Shaping an antibody Fv against a DUF1579 domain-containing protein

This site poses a problem of mixed chemistry. Its strands and loops present prolines, methionines and branched hydrocarbon side chains, interrupted by an arginine, an aspartate and exposed backbone groups. A binder has to cover the greasy patches without leaving those polar groups short of partners. The target is a bacterial DUF1579 domain-containing protein, and the binder is an antibody Fv with a heavy chain (HC) and a light chain (LC). Every structure and binding outcome here is computed, and none is measured.

Target sequence: MALIAPAFASGSAAATASPAPPAEAAKPAARPTQGRPDPVAMMAAQKQAIAPLAFMDGEWRGTASTTLPDGSKHVLTQTERVGSFLDGSVKVIEGRGYEADGRVGFNALGIVYFDNARKALRFQAHAMGNSGEYSFKQTADGFVWEIPAGPMTIRYTATIKGGEWHEVGDRVIPGAPDVRFFEMNLKRIGDSSWPAADAVAQE

Starting Fv: VH: QVQLVQSGAEVKKPGASVKVSCKASGYNFLGYTSVWVRQAPGQGLEWMGDLNGINGRTFYSENFKGRVTMTRDTSTSTVYMELSSLRSEDTAVYYCARFDHLKLIIDHWGQGTLVTVSS VL: DIQMTQSPSSLSASVGDRVTITCQASQDIGVYLSWYQQKPGKAPKLLIYYAKFLADGVPSRFSGSGSGQDYTLTISSLQPEDFATYYCLQTQTIPYTFGQGTKLEIK

Co-folded model of the target and the binder:
């Protein structure tokens, strides 16, 4: 999983788009037999939407590079831990970036889930004291997720294949060339340790 | 509401140092870069440097040649700019400002701190 | 370093006039140009970013254009509250550099 836009902590409308549950799901002229959605069917839809993301599962290590204001690159040793929770209904990603001295310079938790109302994958992200909810789309061999910021969009594009995770971040402004500011190159180093333990026993 | 509240005016003698504070509120301080900009009387605006709120990384203008130090206290959401070896030409209003590094803009400014350097 | 040159350095105009201020960068800065308004004794206020987009709360009589190295701020019908000093700023790379300013005075 890409670095969640580090330092994107603005109170912009895009950054605060963790919407409350829909206040008005529908004003239906719906059939009388169309009551509230069937929980079993909704859980099945979630699992079906998440299952194709299994290629992300595992533990990953490599580098993440961000372009600094002077044009130089800041490089972290990056790790990602990816696994499924809720019996395959959600994908959870922990990103961690280490400075050269071993100090944690970046830490993030992301949740990919299927929104039944939108019929789309969504990405809920928590990093560096900030939270947000963003679009997420699977591609043929990876994914794309985006942070809208007014007329600009931050676009992260990942390609994951052959045990290699390559992800880039671009600033996208209509009418201007894209500007690359981020690149991550990881290798898969093992199976996911998530969930880290068995379920808490009933007894 | 985003606010940047700076410390009060200072009068200093040549050769002294000044440390200006800037307390951030109404936003996640760790998610932004703080910049310092000064304005001498009747003159334009001059970028002095910036400080990343999360990791404390700084970039300084060459015009201040190791005379400037920017630090932060994450527990109080406060940034500091210290300028040493003051000269009379350092008389200026010093602004802290919030830099949105996603949008690459300065979107909010502190009220300014007048520093007067005179004998 | 990227030098930002504004023209004119000052101008006098009447309420209702159309005013144009230009800013030229010494190298290509794409769309990473902002315009600021500063009134005496006040901090600068963001007017326009990415060369052409209005900041929240900025009246529509303000507009910006340009890309690359040449940029323009236009006030379509000058109002009394528009008499101020205007600055462009490039933020493509450090050192971030302001234009020298354009003082707009009432005629």
């Amino acid at each position: 999983m890409a670095l969640i836009a580090p330092a994107f902590a603005s109170g912009s409308a895009a950054a605060t788009a963790s919407p409350a549950p829909p206040a008005e799901a529908a004003k239906p002229a719906a059939r009388p037999t169309q009551g509230r959605p069937d929980p079993v069917a909704m859980m099945a839809a979630q699992k079906q939407a998440i299952a194709p993301l299994a290629f992300m599962d595992g533990e990953w290590r490599g580098t993440a590079s961000t372009t600094l204001p002077d044009g130089s690159k800041h490089v972290l040793t990056q790790t990602e831990r990816v696994g499924s929770f809720l019996d395959g209904s959600v994908k959870v990603i922990e990103g961690r970036g280490y400075e050269a001295d071993g100090r944690v310079g970046f830490n993030a938790l992301g949740i990919v889930y299927f929104d039944n109302a939108r019929k789309a994958l969504r990405f809920q992200a928590h990093a560096m004291g900030n939270s947000g909810e963003y679009s997420f789309k699977q591609t043929a061999d990876g994914f794309v997720w985006e942070i809208p910021a007014g007329p600009m969009t931050i676009r992260y594009t990942a390609t994951i294949k052959g045990g290699e995770w390559h992800e880039v971040g671009d600033r996208v402004i209509p009418g201007a060339p894209d500007v690359r500011f981020f690149e991550m190159n990881l290798k898969r180093i093992g199976d996911s340790s998530w969930p880290a333990a068995d379920a808490v026993a009933q007894e | 509401q985003v606010q940047l509240v700076q410390s009060g005016a200072e009068v200093k003698k040549p050769g002294a140092s000044v440390k200006v504070s800037c307390k951030a509120s109404g936003y996640n301080f760790l998610g932004y870069t703080s910049v310092w900009v000064r304005q001498a009387p009747g003159q334009g605006l001059e970028w002095m440097g910036d400080l990343n709120g999360i990791n404390g990384r700084t970039f300084y203008s060459e015009n201040f040649k190791g005379r400037v130090t920017m630090t932060r206290d994450t527990s109080t959401s406060t940034v500091y700019m210290e300028l040493s070896s003051l000269r009379s030409e350092d008389t200026a209003v010093y602004y802290c400002a919030r830099f949105d590094h996603l949008k690459l803009i300065i979107d909010h400014w502190g009220q300014g701190t007048l520093v007067t350097v005179s004998s | 370093d990227i030098q930002m040159t504004q023209s004119p350095s000052s101008l006098s105009a009447s309420v209702g006039d159309r005013v144009t201020i230009t800013c030229q960068a010494s190298q290509d800065i794409g769309v990473y140009l902002s315009w600021y308004q500063q009134k005496p004794g006040k901090a600068p206020k963001l007017l326009i970013y990415y060369a052409k987009f209005l900041a929240d709360g900025v009246p529509s009589r303000f507009s910006g254009s340009g890309s690359g190295q040449d940029y323009t701020l236009t006030i379509s019908s000058l109002q009394p509250e528009d008499f101020a000093t205007y600055y462009c700023l490039q933020t493509q790379t450090i050192p971030y550099t302001f234009g020298q300013g354009t003082k707009l005075e009432i005629k």

Numbering is sequential along each chain, and residues without an HC or LC label belong to the target. In the starting model, HC CDR-H3 lies against R171, while HC CDR-H2 and LC CDR-L3 flank the loop carrying P69 and D70. LC CDR-L1 and CDR-L2 cover the patch around P151 and I173, and HC N28 hydrogen bonds to N130 and the neighboring backbone. Each variant is built on the running best and compared with it.

Introducing HC L104V + LC Y32G sharply decreases predicted affinity. HC L104 in CDR-H3 rests against R171, and LC Y32 in CDR-L1 covers I173 and V179. The variant has no reliable docking to inspect. Shortening one side chain and deleting the other plausibly leaves this patch uncovered, though the two effects cannot be separated.

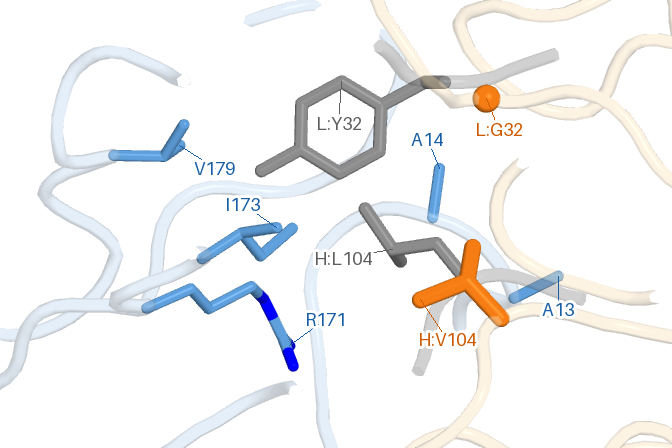
HC L104V + LC Y32G near target R171, I173 and V179, with old side chains gray, new ones orange and target residues blue. These views use one predicted model apiece and draw its polar contacts as dashes; the description keeps to bonds found in a majority of the models.

For LC Y32F, the predicted call is no real difference. The phenylalanine keeps the contacts with I173 and V179, and HC I54 picks up A9 elsewhere. The hydroxyl therefore seems dispensable against these nonpolar partners. The starting design remains the running best.

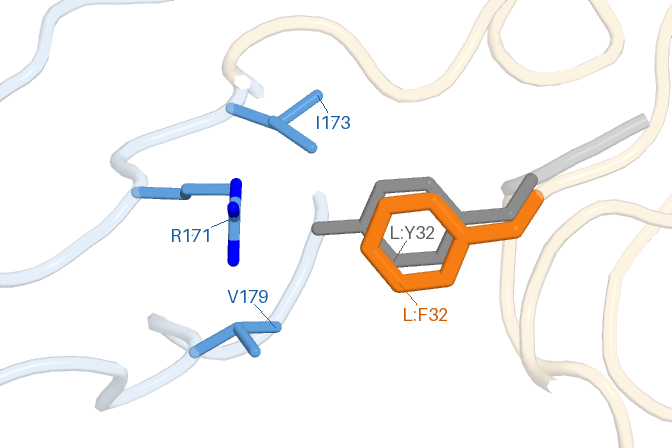
LC Y32F with target R171, I173 and V179.

For the HC I54L + HC F59I variant, we'd expect binding to be much weaker than the running best's. Both positions are in CDR-H2, where HC I54 touches M128 and HC F59 lies across L68, P69 and D70. The model cannot place the variant with confidence. Both replacements are hydrophobic, so shape may be the issue, perhaps the loss of a flat ring against the proline.

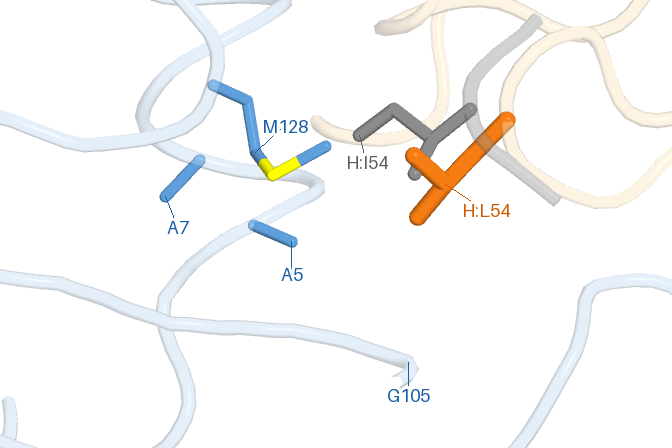
HC I54L near target G105 and M128.

With LC T93S + LC I94T, modelled binding comes out far weaker than for the running best. In CDR-L3, LC T93 hydrogen bonds to the backbone of P69, while LC I94 bonds to it backbone to backbone and leans on P69 and D70. The new residues could in principle keep those bonds, yet no dependable complex emerges. The smaller, more polar pair may offer too little surface to hold the loop.

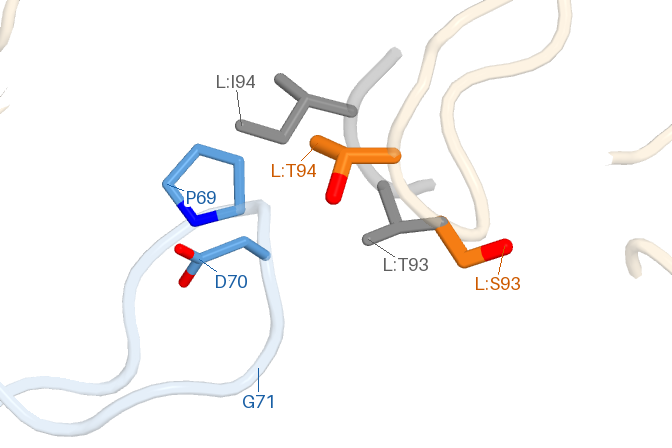
LC T93S + LC I94T beside target P69, D70 and G71.

Introducing HC L102I + LC F53M greatly lowers predicted affinity. HC L102 in CDR-H3 touches A5 and I154, and its backbone hydrogen bonds to R171. LC F53 in CDR-L2 sits on P151. The variant's placement is uncertain, so we can only infer that branching next to the bonded backbone, trading a ring for a flexible chain, or both, spoils the fit.

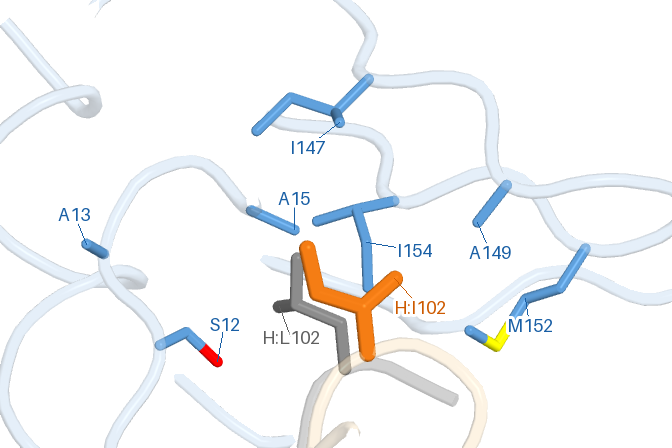
HC L102I near target A149, M152 and I154.

For HC F59K + HC H101Y, the predicted call is much worse. The lysine replaces the ring on the P69 loop with a flexible, charged chain. The tyrosine enlarges a CDR-H3 residue whose backbone bonds to R171. With no trustworthy docked structure, either change could be responsible.

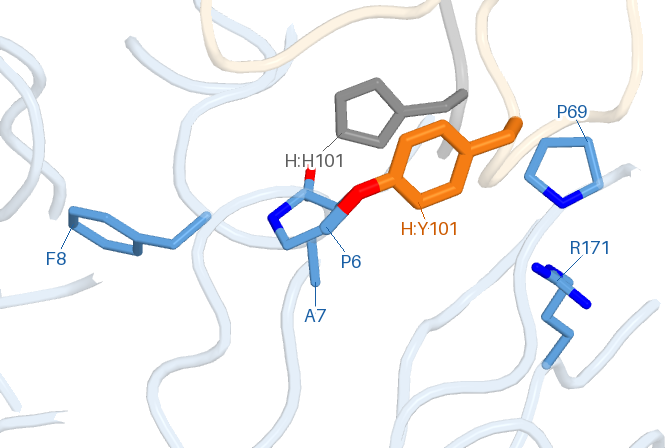
HC H101Y near target P6, P69 and R171.

For the HC I54N + HC L104K variant, we'd expect binding to be stronger than the running best's. HC N54 still touches M128 and HC K104 still lies against R171, while HC N28 loses its close fit with N130. These contacts do not explain the gain. Lysine's methylenes may stand in for leucine, but its charge would ordinarily be unwelcome beside an arginine. Both changes are carried forward, with neither individually credited.

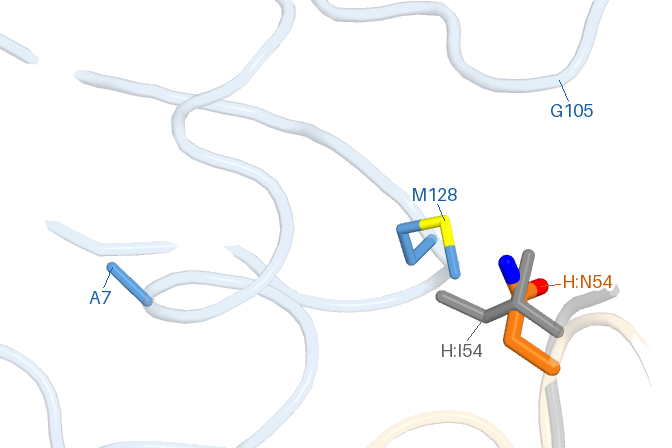
HC I54N with target A7, G105 and M128.

With HC F59D + LC V31D, predicted binding comes out far weaker than for the running best. HC F59 covers the P69 loop, and LC V31 in CDR-L1 touches A176. The variant finds no convincing binding mode. Carboxylates are costly to bury against nonpolar surface, and HC D59 might also repel D70.

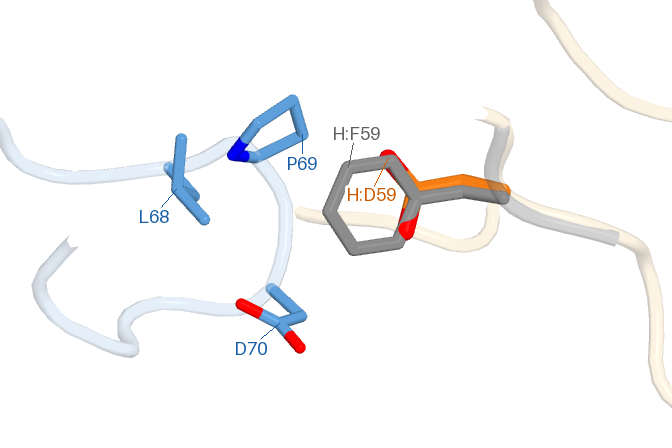
HC F59D, laid onto the earlier design's pose, with target L68, P69 and D70.

Introducing LC T93I increases predicted affinity. The threonine's hydrogen bond to the P69 backbone gives way to an isoleucine resting against D70, and HC N28 regains its fit with N130. A buried hydrogen bond must pay for the water it displaces, so extra hydrocarbon contact may be the better bargain here. That would also fit the earlier result with serine, although it came paired with another change. LC T93I joins the running best.

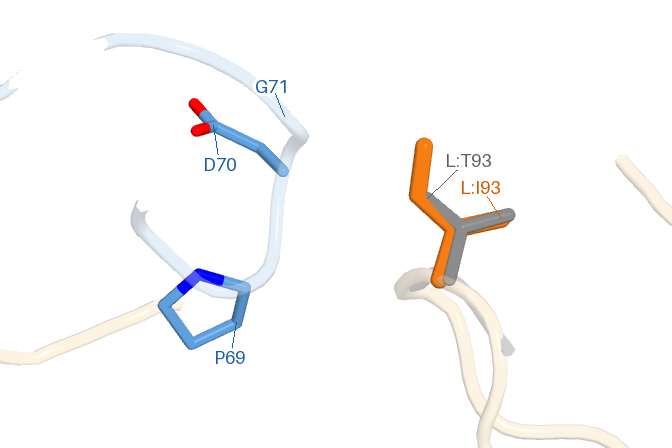
LC T93I beside target P69, D70 and G71.

For HC L102P, the predicted call is far worse. In the running best, this leucine touches A7 and S10 and keeps its backbone bond to R171. Proline has no amide hydrogen and restricts backbone geometry, so it probably distorts this part of CDR-H3, though the resulting complex is too uncertain to show how.

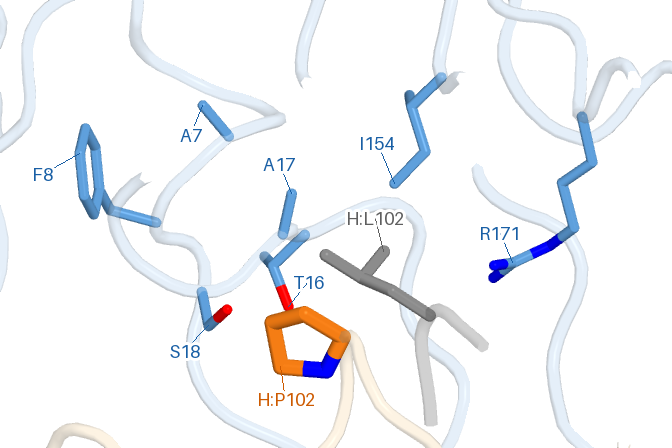
HC L102P near target A7, I154 and R171.

For the HC L102F + LC Y32F variant, we'd expect binding to be stronger than the running best's. HC F102 keeps the backbone bond to R171 and reaches A5, P6, A7 and I154, giving up S10. LC F32 settles against R171 and V179, which the tyrosine by now only grazes, and HC H101 gains P6. Fuller nonpolar contact is a plausible reason. LC Y32F was neutral alone, but in a different background, so the credit stays with the pair, and both are kept.

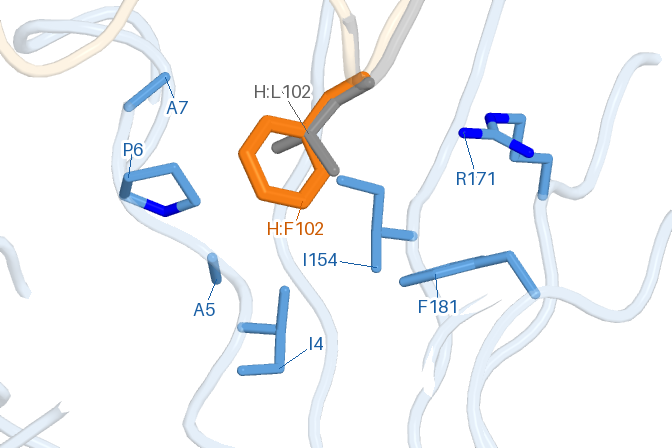
HC L102F among target A5, P6, A7, I154 and R171.

With HC G31S, modelled binding comes out about equal to the running best. The glycine in CDR-H1 has no consistent partner, whereas the serine touches A9 and hydrogen bonds to N130. Desolvating the hydroxyl may cancel what the bond earns. The glycine stays.

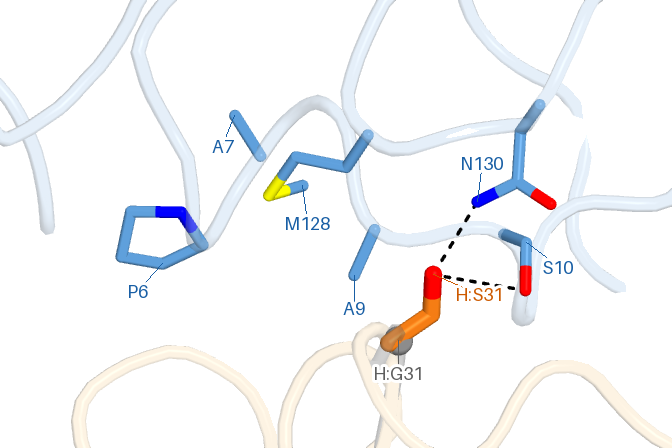
HC G31S near target A9, S10 and N130.

Introducing HC Y32F + HC H101F raises predicted affinity. HC position 32, in CDR-H1, loses its hydrogen bond to S10 and has no lasting contact left. HC F101 keeps the backbone bond to R171 and moves from P6 to T66, while HC F102 exchanges A7 for F181. CDR-H3 may be seating better against the target's strands, but neither change is tested alone. Both enter the running best.

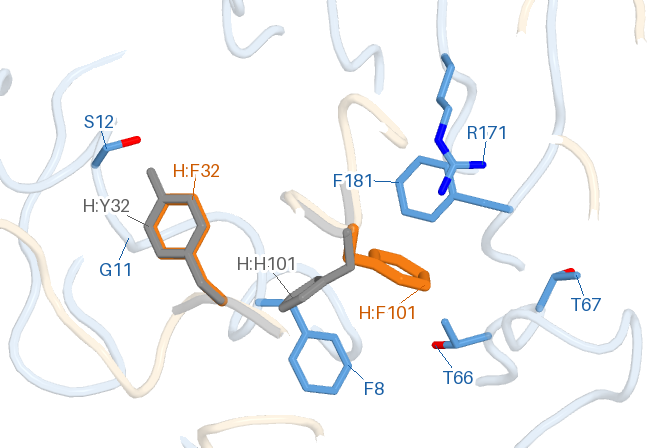
HC Y32F + HC H101F with target S12, T66, R171 and F181.

For HC F101G + LC Y96D, the predicted call is much worse. The glycine retains the backbone bond to R171 but loses T66, and LC position 96 in CDR-L3 loses its faint contact with P69. The Fv shifts, HC F102 leaves F181, and HC N28 loses both its bond to the M128 backbone and its close fit with N130. One or both rings seem to brace the wider interface.

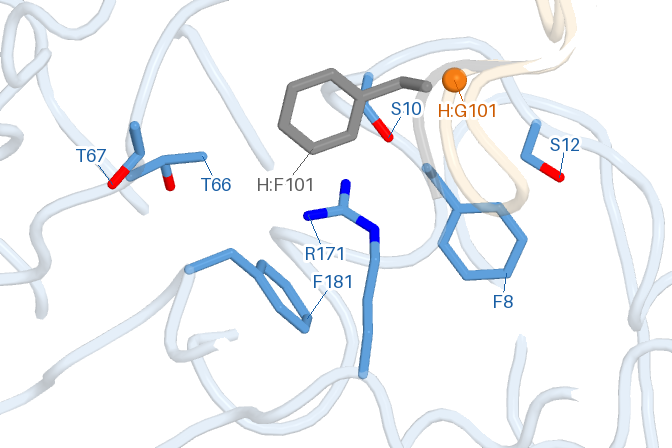
HC F101G near target T66, R171 and F181.

For the HC K103M variant, we'd expect binding to be on par with the running best's. Both side chains at this CDR-H3 position lie against A149 and M152, and elsewhere HC N28 slips from its fit with N130. The aliphatic stem probably does the work, with little role for the charge. The lysine is retained.

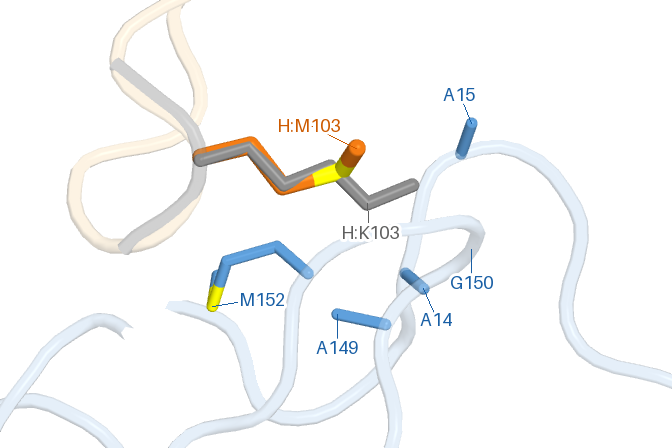
HC K103M beside target A149, G150 and M152.

The best design overall carries HC Y32F + HC I54N + HC H101F + HC L102F + HC L104K and LC Y32F + LC T93I. It is predicted to bind far more strongly than the start, with a confidently modelled interface.

Final Fv: VH: QVQLVQSGAEVKKPGASVKVSCKASGYNFLGFTSVWVRQAPGQGLEWMGDLNGNNGRTFYSENFKGRVTMTRDTSTSTVYMELSSLRSEDTAVYYCARFDFFKKIIDHWGQGTLVTVSS VL: DIQMTQSPSSLSASVGDRVTITCQASQDIGVFLSWYQQKPGKAPKLLIYYAKFLADGVPSRFSGSGSGQDYTLTISSLQPEDFATYYCLQTQIIPYTFGQGTKLEIK

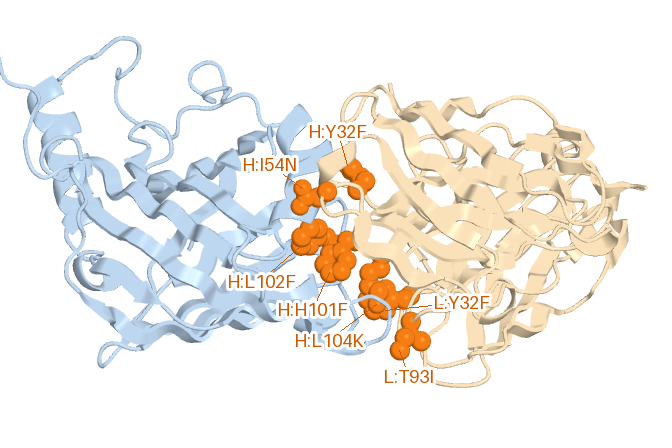
The whole final complex, with the target pale blue, the binder pale orange and side chains that differ from the start as orange spheres.

The predictions favor a CDR-H3 whose backbone at HC 101 and 102 bonds to R171, with phenylalanines there reaching T66, I154 and F181. HC 103 accepts lysine or methionine, and HC 104 tolerates lysine despite the nearby arginine. On the P69 loop, the favored arrangement is a ring at HC 59 and isoleucines at LC 93 and 94. The patch from P151 to V179 is covered by LC V31 and aromatics at LC 32, 49, 50 and 53, while HC N28 and HC R57 supply hydrogen bonds to N130 and H74.

The models argue against proline at HC 102 and, on the evidence of paired changes only, against replacing interface rings with glycine, aliphatic or charged residues. Added side-chain hydrogen bonds are no guarantee of a predicted gain. What this target appears to want is well-fitted nonpolar surface around intact backbone bonds.